Researcher: The target is a bacterial HEPN domain-containing protein, with this sequence: MFVIFSRMPYDNFMNMDIHIKFWIESSEDDFQAMIHLCKKGHNTWALFIGHLVLEKLLKAWFIKTNSSNPPFIHDLVRLSEKGNLVLDDEQKDMLDTISTFNIRGRYDDYKKEFYNKCTNAFTQEWVQNISEFKTWINNKLQE

The starting minibinder is: MNLELIEIIGAWLQKQIERFNKFIRAHSGNMTEEDREFFRQQAELIKEVAEIFLEEVEDYLKKQ

Predicted complex (target, then binder):
Amino acid sequence: MFVIFSRMPYDNFMNMDIHIKFWIESSEDDFQAMIHLCKKGHNTWALFIGHLVLEKLLKAWFIKTNSSNPPFIHDLVRLSEKGNLVLDDEQKDMLDTISTFNIRGRYDDYKKEFYNKCTNAFTQEWVQNISEFKTWINNKLQE
Amino acid sequence: MNLELIEIIGAWLQKQIERFNKFIRAHSGNMTEEDREFFRQQAELIKEVAEIFLEEVEDYLKKQ
Repeated sequence: MFVIFSRMPYDNFMNMDIHIKFWIESSEDDFQAMIHLCKKGHNTWALFIGHLVLEKLLKAWFIKTNSSNPPFIHDLVRLSEKGNLVLDDEQKDMLDTISTFNIRGRYDDYKKEFYNKCTNAFTQEWVQNISEFKTWINNKLQE
Repeated sequence: MNLELIEIIGAWLQKQIERFNKFIRAHSGNMTEEDREFFRQQAELIKEVAEIFLEEVEDYLKKQ
């Protein structure tokens, strides 16, 4: 009986707030790096780091809404859905495309195809799209 | 294969490690199950990016 009462929701609540803060702050580091890489013409790295911006913010959202750590998955639409984030069709299409910028664990032919796709024009377009989604989700996180 | 790229990613990795260290210091003492999972996920992300970064460094060095 006392074991149930000795579990302190306060300790778990404080840890989740700290986790949320660290994901958000870490995403800001990624965002600054993405902008810097894009400005210098390092297109594939800009978009690879850029997808991490959104992954981290969606993890922060999951923790805020579920009071637990998210599953360790990289599909951004799935991560948003598990966090009960309501997205319209345009946002889902955007996150599906941004999820393809994750080159972790991909074979060499996937990485080469991604490298060729990342022209300056493509990269600038998707840096802008990532930036707009970042602004949107940050506003949701402050609600 | 650009020294500039290596410098930018290196600086980014250093920031991630510093943030991780600050989190550890803030949790010195009692780690919950959720804290341990959080640490594991952060460490895994750093590792995955570092592995891709190492490939860039090795490619750069082979062309020297």

Modeller: All structures and binding effects here are computed estimates that only experiments could confirm.

Researcher: I'm tempted to drop the binder substitution N2S from the panel. Would that mean missing a better binder?

Modeller: No, it is predicted to bind about the same. N2 sits in the binder's opening loop and only grazes target H42, as does serine, so little changes at the interface. The starting design remains the parent.

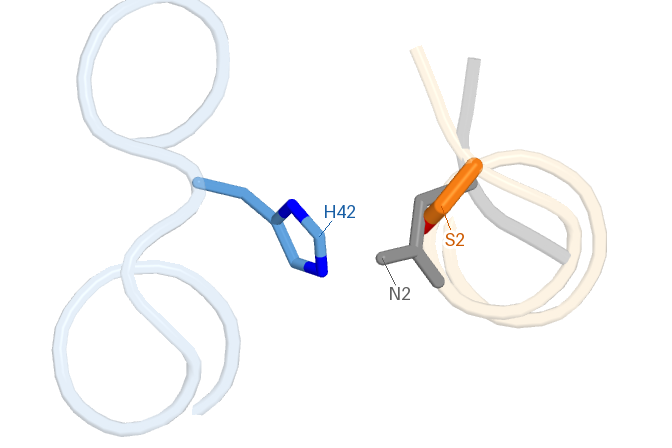
N2S beside target H42, with the old side chain in gray, the new one in orange and target residues in blue. Dashes in these pictures mark polar contacts in a single prediction; the description keeps to bonds found in a majority of the models.

Researcher: Could E48Q cost the binder some of its grip?

Modeller: No, the modelled grip stays as before. On the binder's second helix, E48 forms a salt bridge with target R104. Glutamine gives up the charge but still lies against that arginine, which suggests the salt bridge is dispensable. The parent stays.

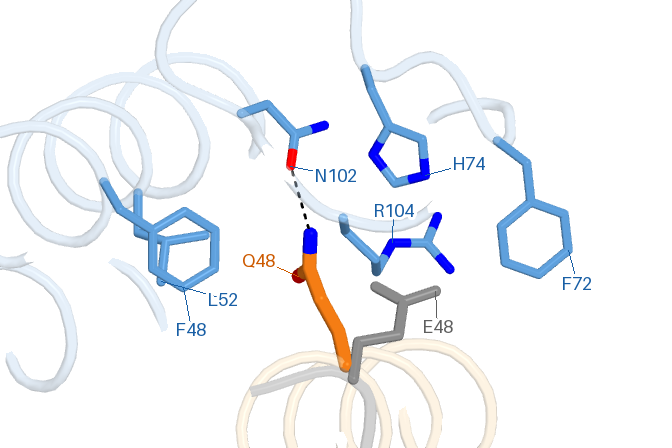
E48Q with target F48, F72 and R104.

Researcher: Any binding penalty from I8A?

Modeller: None predicted, and no bonus either. I8, on the first helix, rests against target H36 and L37, which alanine hardly reaches. Binder I9 also loses contact with L37. This patch seems to tolerate thinner packing, but we keep isoleucine.

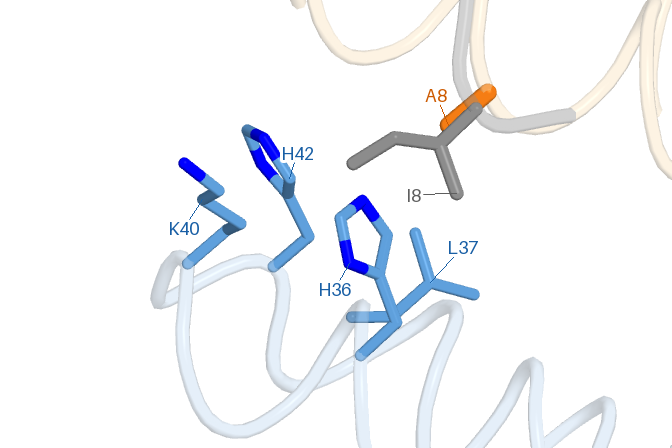
I8A with target H36, L37, K40 and H42.

Researcher: Would skipping K15N mean missing a better binder?

Modeller: No, predicted binding is about level. K15, on the first helix, only skims target D29 and Q32, and the shorter asparagine makes no lasting contact. There is probably little to lose, and the parent is unchanged.

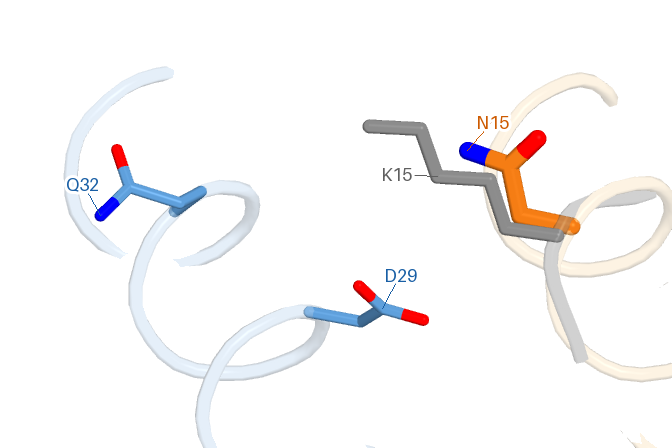
K15N with target D29 and Q32.

Researcher: Could L5A/I52M loosen the grip?

Modeller: No, the predicted grip tightens, and this becomes the parent. On the first helix, L5 touches target H42 and W45; alanine keeps only H42, while binder M1 settles against W45. On the second helix, methionine retains isoleucine's contacts with target W45, F48 and I103 but leaves R104. Its flexible, unbranched chain may fit that hydrophobic patch more comfortably, though neither substitution can take the credit alone. The gain comes despite binder E34 losing hydrogen bonds to target N69.

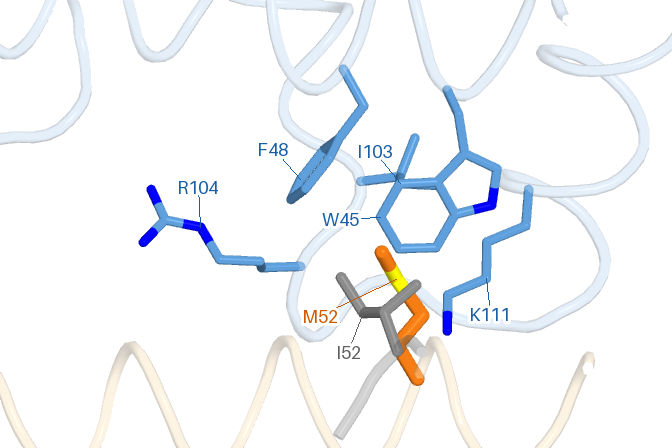
I52M with target W45, F48, I103 and R104.

Researcher: Is there a penalty for E34S?

Modeller: The prediction shows neither penalty nor bonus. E34, near the start of the second helix, has no stable target contact in this parent. Serine hydrogen-bonds to target N69, including through the backbone, but exposed bonds like these may do little more than replace bonds to water. It isn't carried forward.

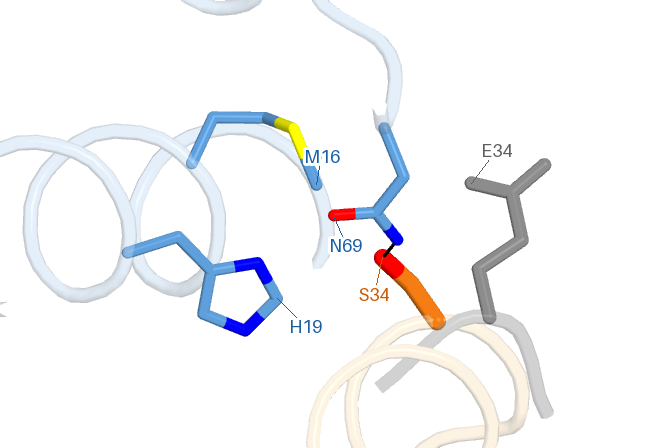
E34S with target M16, H19 and N69, with the old binder laid onto the new pose.

Researcher: If I leave out K15H, do I miss a better binder?

Modeller: No, computed binding is about the same. Where lysine just brushes target D29, histidine presses against it and forms a hydrogen bond. Binder E34 and Q41 also gain hydrogen bonds, to target N69 and K59 respectively. As with asparagine, the outcome hardly moves, so the parent keeps K15.

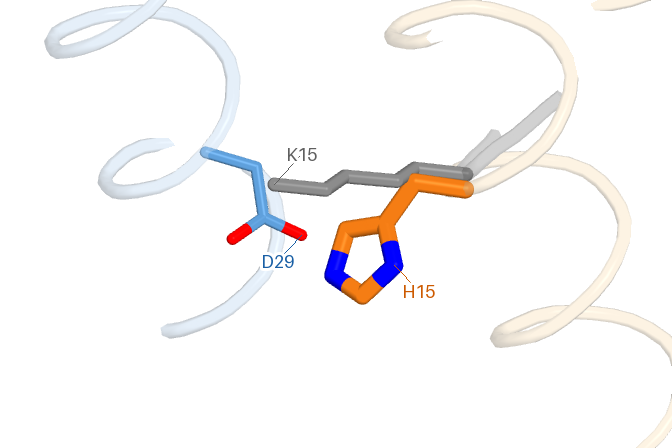
K15H with target D29.

Researcher: Could E56Q weaken the binder's hold?

Modeller: No, the expected hold is much as before. E56, late in the second helix, lies against target W45 and hydrogen-bonds to it and to target Y115. Glutamine loses the Y115 bond but preserves both interactions with W45, which a neutral amide can apparently serve equally well. The parent stands.

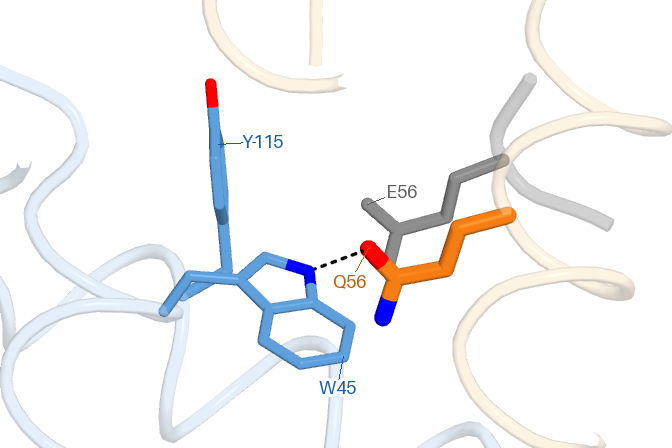
E56Q with target W45 and Y115.

Researcher: Does F23H carry a binding penalty?

Modeller: None; it's a predicted bonus, and we have a new parent. F23, on the first helix, sits against target H19 and F22. Histidine keeps F22 and meets target I18, while binder K15 and Q16 gain contacts with target D29. A smaller, more polar ring may suit this partly polar surface and let the helix seat better.

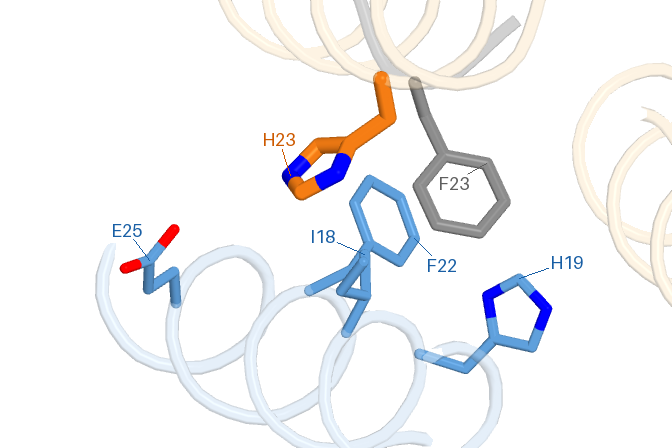
F23H with target I18, H19, F22 and E25.

Researcher: I'm inclined to drop F38Q. Would I be passing up a better binder?

Modeller: Yes, keep it; it is predicted to bind better and becomes the parent. F38, on the second helix, contacts target H19, F22 and W23. Glutamine keeps W23 and reaches the target loop at N69, P70 and F72, hydrogen-bonding to the P70 backbone as binder Q41 loses its own bond there. Binder D35 gains contacts with target H19 and N69, and binder Q16 switches a hydrogen bond from target D29 to D30. A slender, flexible side chain plausibly follows this loop better than a rigid ring.

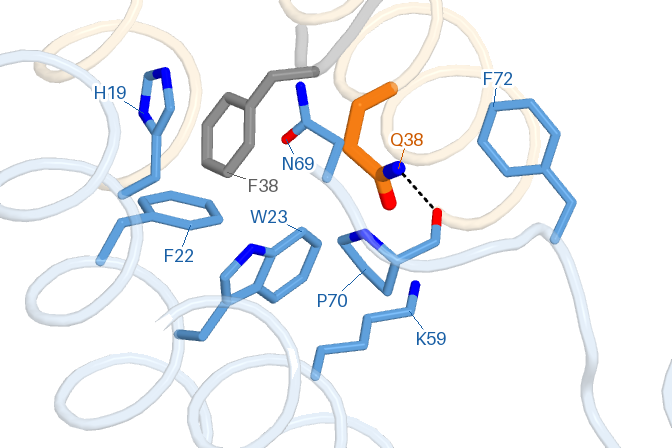
F38Q with target H19, F22, W23, N69, P70 and F72.

Researcher: Could Q38M cost some grip?

Modeller: No, the modelled grip holds about level. Methionine gives up target F72 and the bond to the P70 backbone, but keeps W23, N69 and P70 and adds H19. That suggests shape and reach toward the loop matter more than the hydrogen bond itself. Glutamine stays.

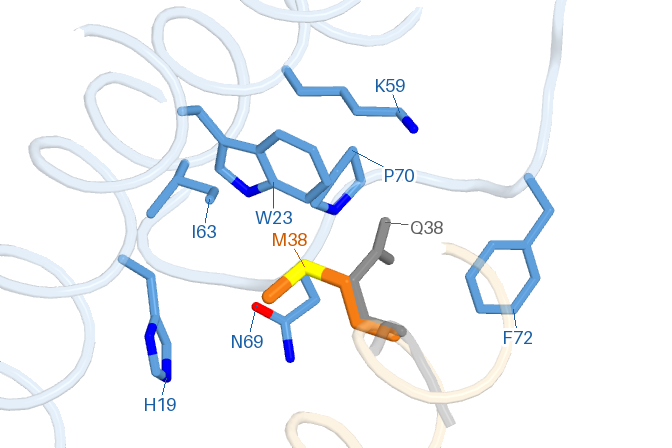
Q38M with target H19, W23, N69, P70 and F72.

Researcher: Any penalty from Q16Y/R19K?

Modeller: Yes, a predicted penalty, so the parent is retained. Both sit on the first helix. Q16 hydrogen-bonds to target S26, D30 and K56, whereas tyrosine merely leans on K56. R19 lies along target F22, E25 and S26 and forms salt bridges with E25 and D29; lysine holds only D29. Binder Q38 also slips off target W23 and P70. The depleted polar network is a likely cause, but this trial can't divide the blame.

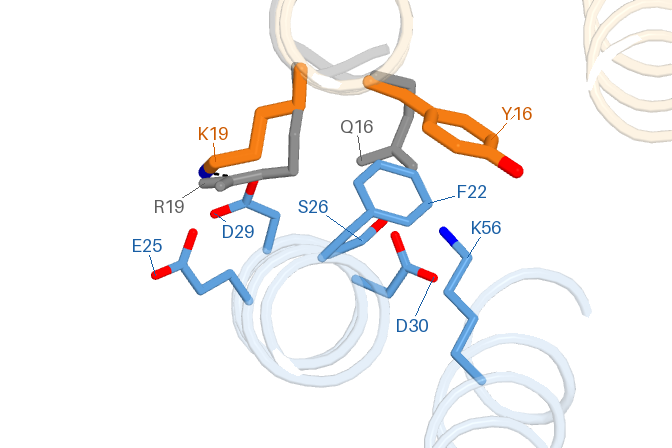
Q16Y/R19K with target F22, E25, S26, D29, D30 and K56.

Researcher: Would dropping E4R mean overlooking a better binder?

Modeller: No, it is expected to bind about the same. E4, early in the first helix, forms a salt bridge with target K40 and a hydrogen bond with target H42. Arginine loses both and brings a positive charge near K40. The contacts don't explain why that is tolerated, though water may screen charges at this end. We keep E4.

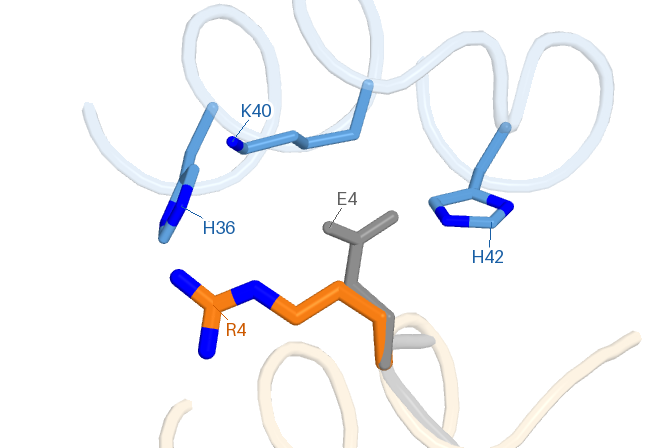
E4R with target H36, K40 and H42.

Researcher: Might Q16Y/M52I cost the binder some grip?

Modeller: Yes, the predicted grip loosens, and the parent stays. Tyrosine hydrogen-bonds to target K56 here, but glutamine's bonds to S26 and D30 are gone. Isoleucine keeps methionine's hydrophobic partners and regains target R104, while binder D35 loses some contacts with target H19 and N69. Both pairs containing Q16Y fare worse, which casts suspicion on a bulky ring in this polar site. It is never tried alone, however, and reverting position 52 could contribute.

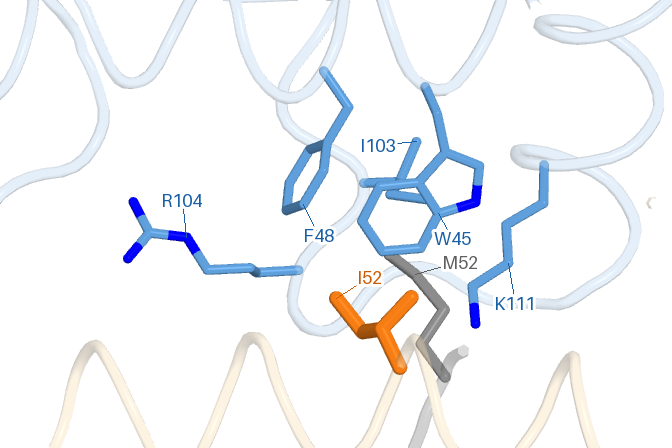
M52I with target W45, F48, I103 and R104.

Researcher: Is there a binding cost to R19H/E48Q?

Modeller: None in the prediction, and no gain, so neither is adopted. Histidine at binder position 19 loses arginine's salt bridges but still covers target F22, E25 and S26 and hydrogen-bonds to E25. Binder Q48 swaps the salt bridge with target R104 for a hydrogen bond. Close packing with a polar partner may be enough at both sites.

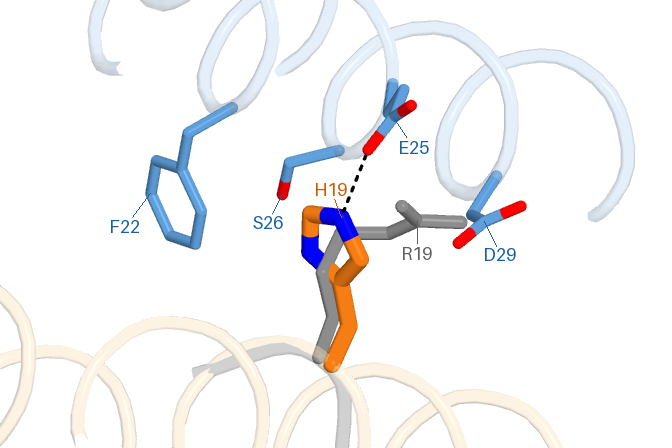
R19H with target F22, E25, S26 and D29.

Researcher: I'm tempted to cut F20K. Would I miss a better binder?

Modeller: No, drop it; predicted binding declines. F20, on the first helix, has only glancing contact with target F22, and lysine actually touches it more. Elsewhere, binder Q16 shifts from target D30 to D29, and binder D35 loses its packing against target H19 and its bond to N69. The phenylalanine may brace the binder's own helices, a job poorly suited to a charged side chain, but that is an inference.

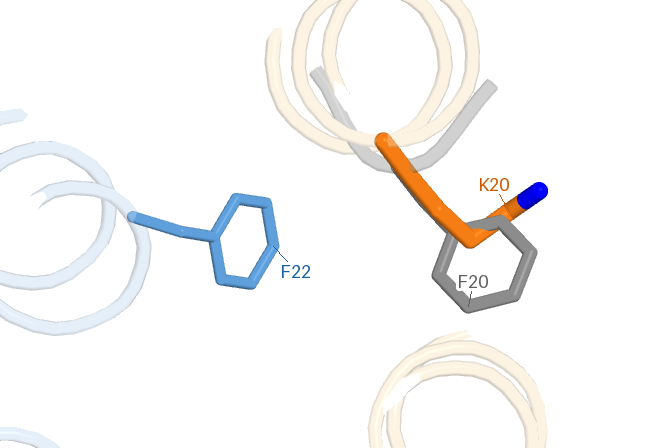
F20K with target F22.

Researcher: Could D35E loosen the hold?

Modeller: No, the computed hold stays as before. D35, early in the second helix, hydrogen-bonds to target N15, H19 and N69. The longer glutamate retains only H19, both bonding to it and resting on it, while binder E34 picks up a bond to N69. These polar contacts seem able to rearrange at little cost. The parent keeps D35.

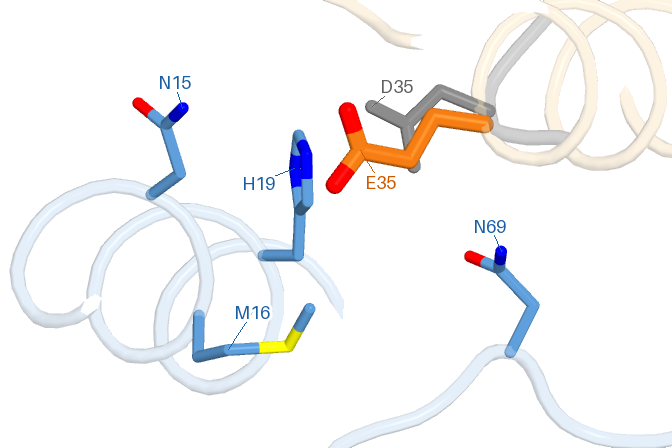
D35E with target N15, M16, H19 and N69.

Researcher: Which design comes out best overall?

Modeller: The one carrying L5A/F23H/F38Q/I52M, which is predicted to bind far better than the start and has a confidently modelled interface. Its sequence is: MNLEAIEIIGAWLQKQIERFNKHIRAHSGNMTEEDREQFRQQAELIKEVAEMFLEEVEDYLKKQ

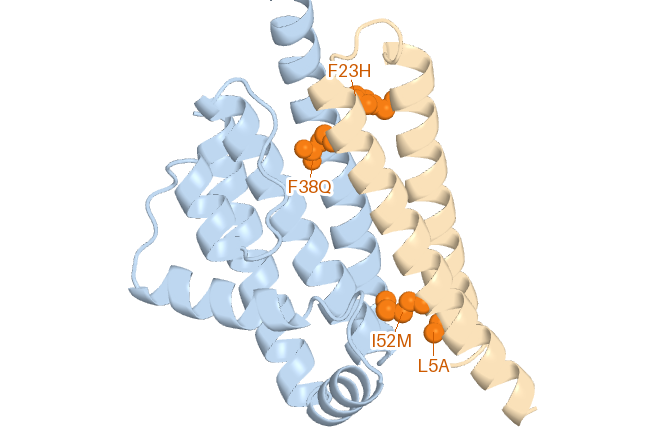
The final complex, with the target in pale blue, the binder in pale orange and side chains that differ from the start as orange spheres.

Researcher: So what does this target want from a binder?

Modeller: The predictions favor hydrophobic cover for target W45, F48 and I103, supplied by binder V49, M52 and F53, with M1 and I9 also against W45. Methionine at 52 is favored together with alanine at 5. Binder W12 lies against target A33, I49 and L52 and hydrogen-bonds to D30, though no trial tests its importance.

In the polar middle, they favor binder Q16 linking target S26, D30 and K56, and arginine or histidine at binder position 19 lying along target F22, E25 and S26. Histidine is preferred to phenylalanine at binder position 23, beside target I18, H19 and F22. Position 38 suits a flexible glutamine or methionine reaching from target W23 to the loop at N69 and P70.

They argue against lysine in place of binder F20, a return to phenylalanine at 23 or 38 and, less certainly, tyrosine at 16. The salt bridges at binder positions 4 and 48 look optional, and extra hydrogen bonds from 15 or 34 bring no predicted gain.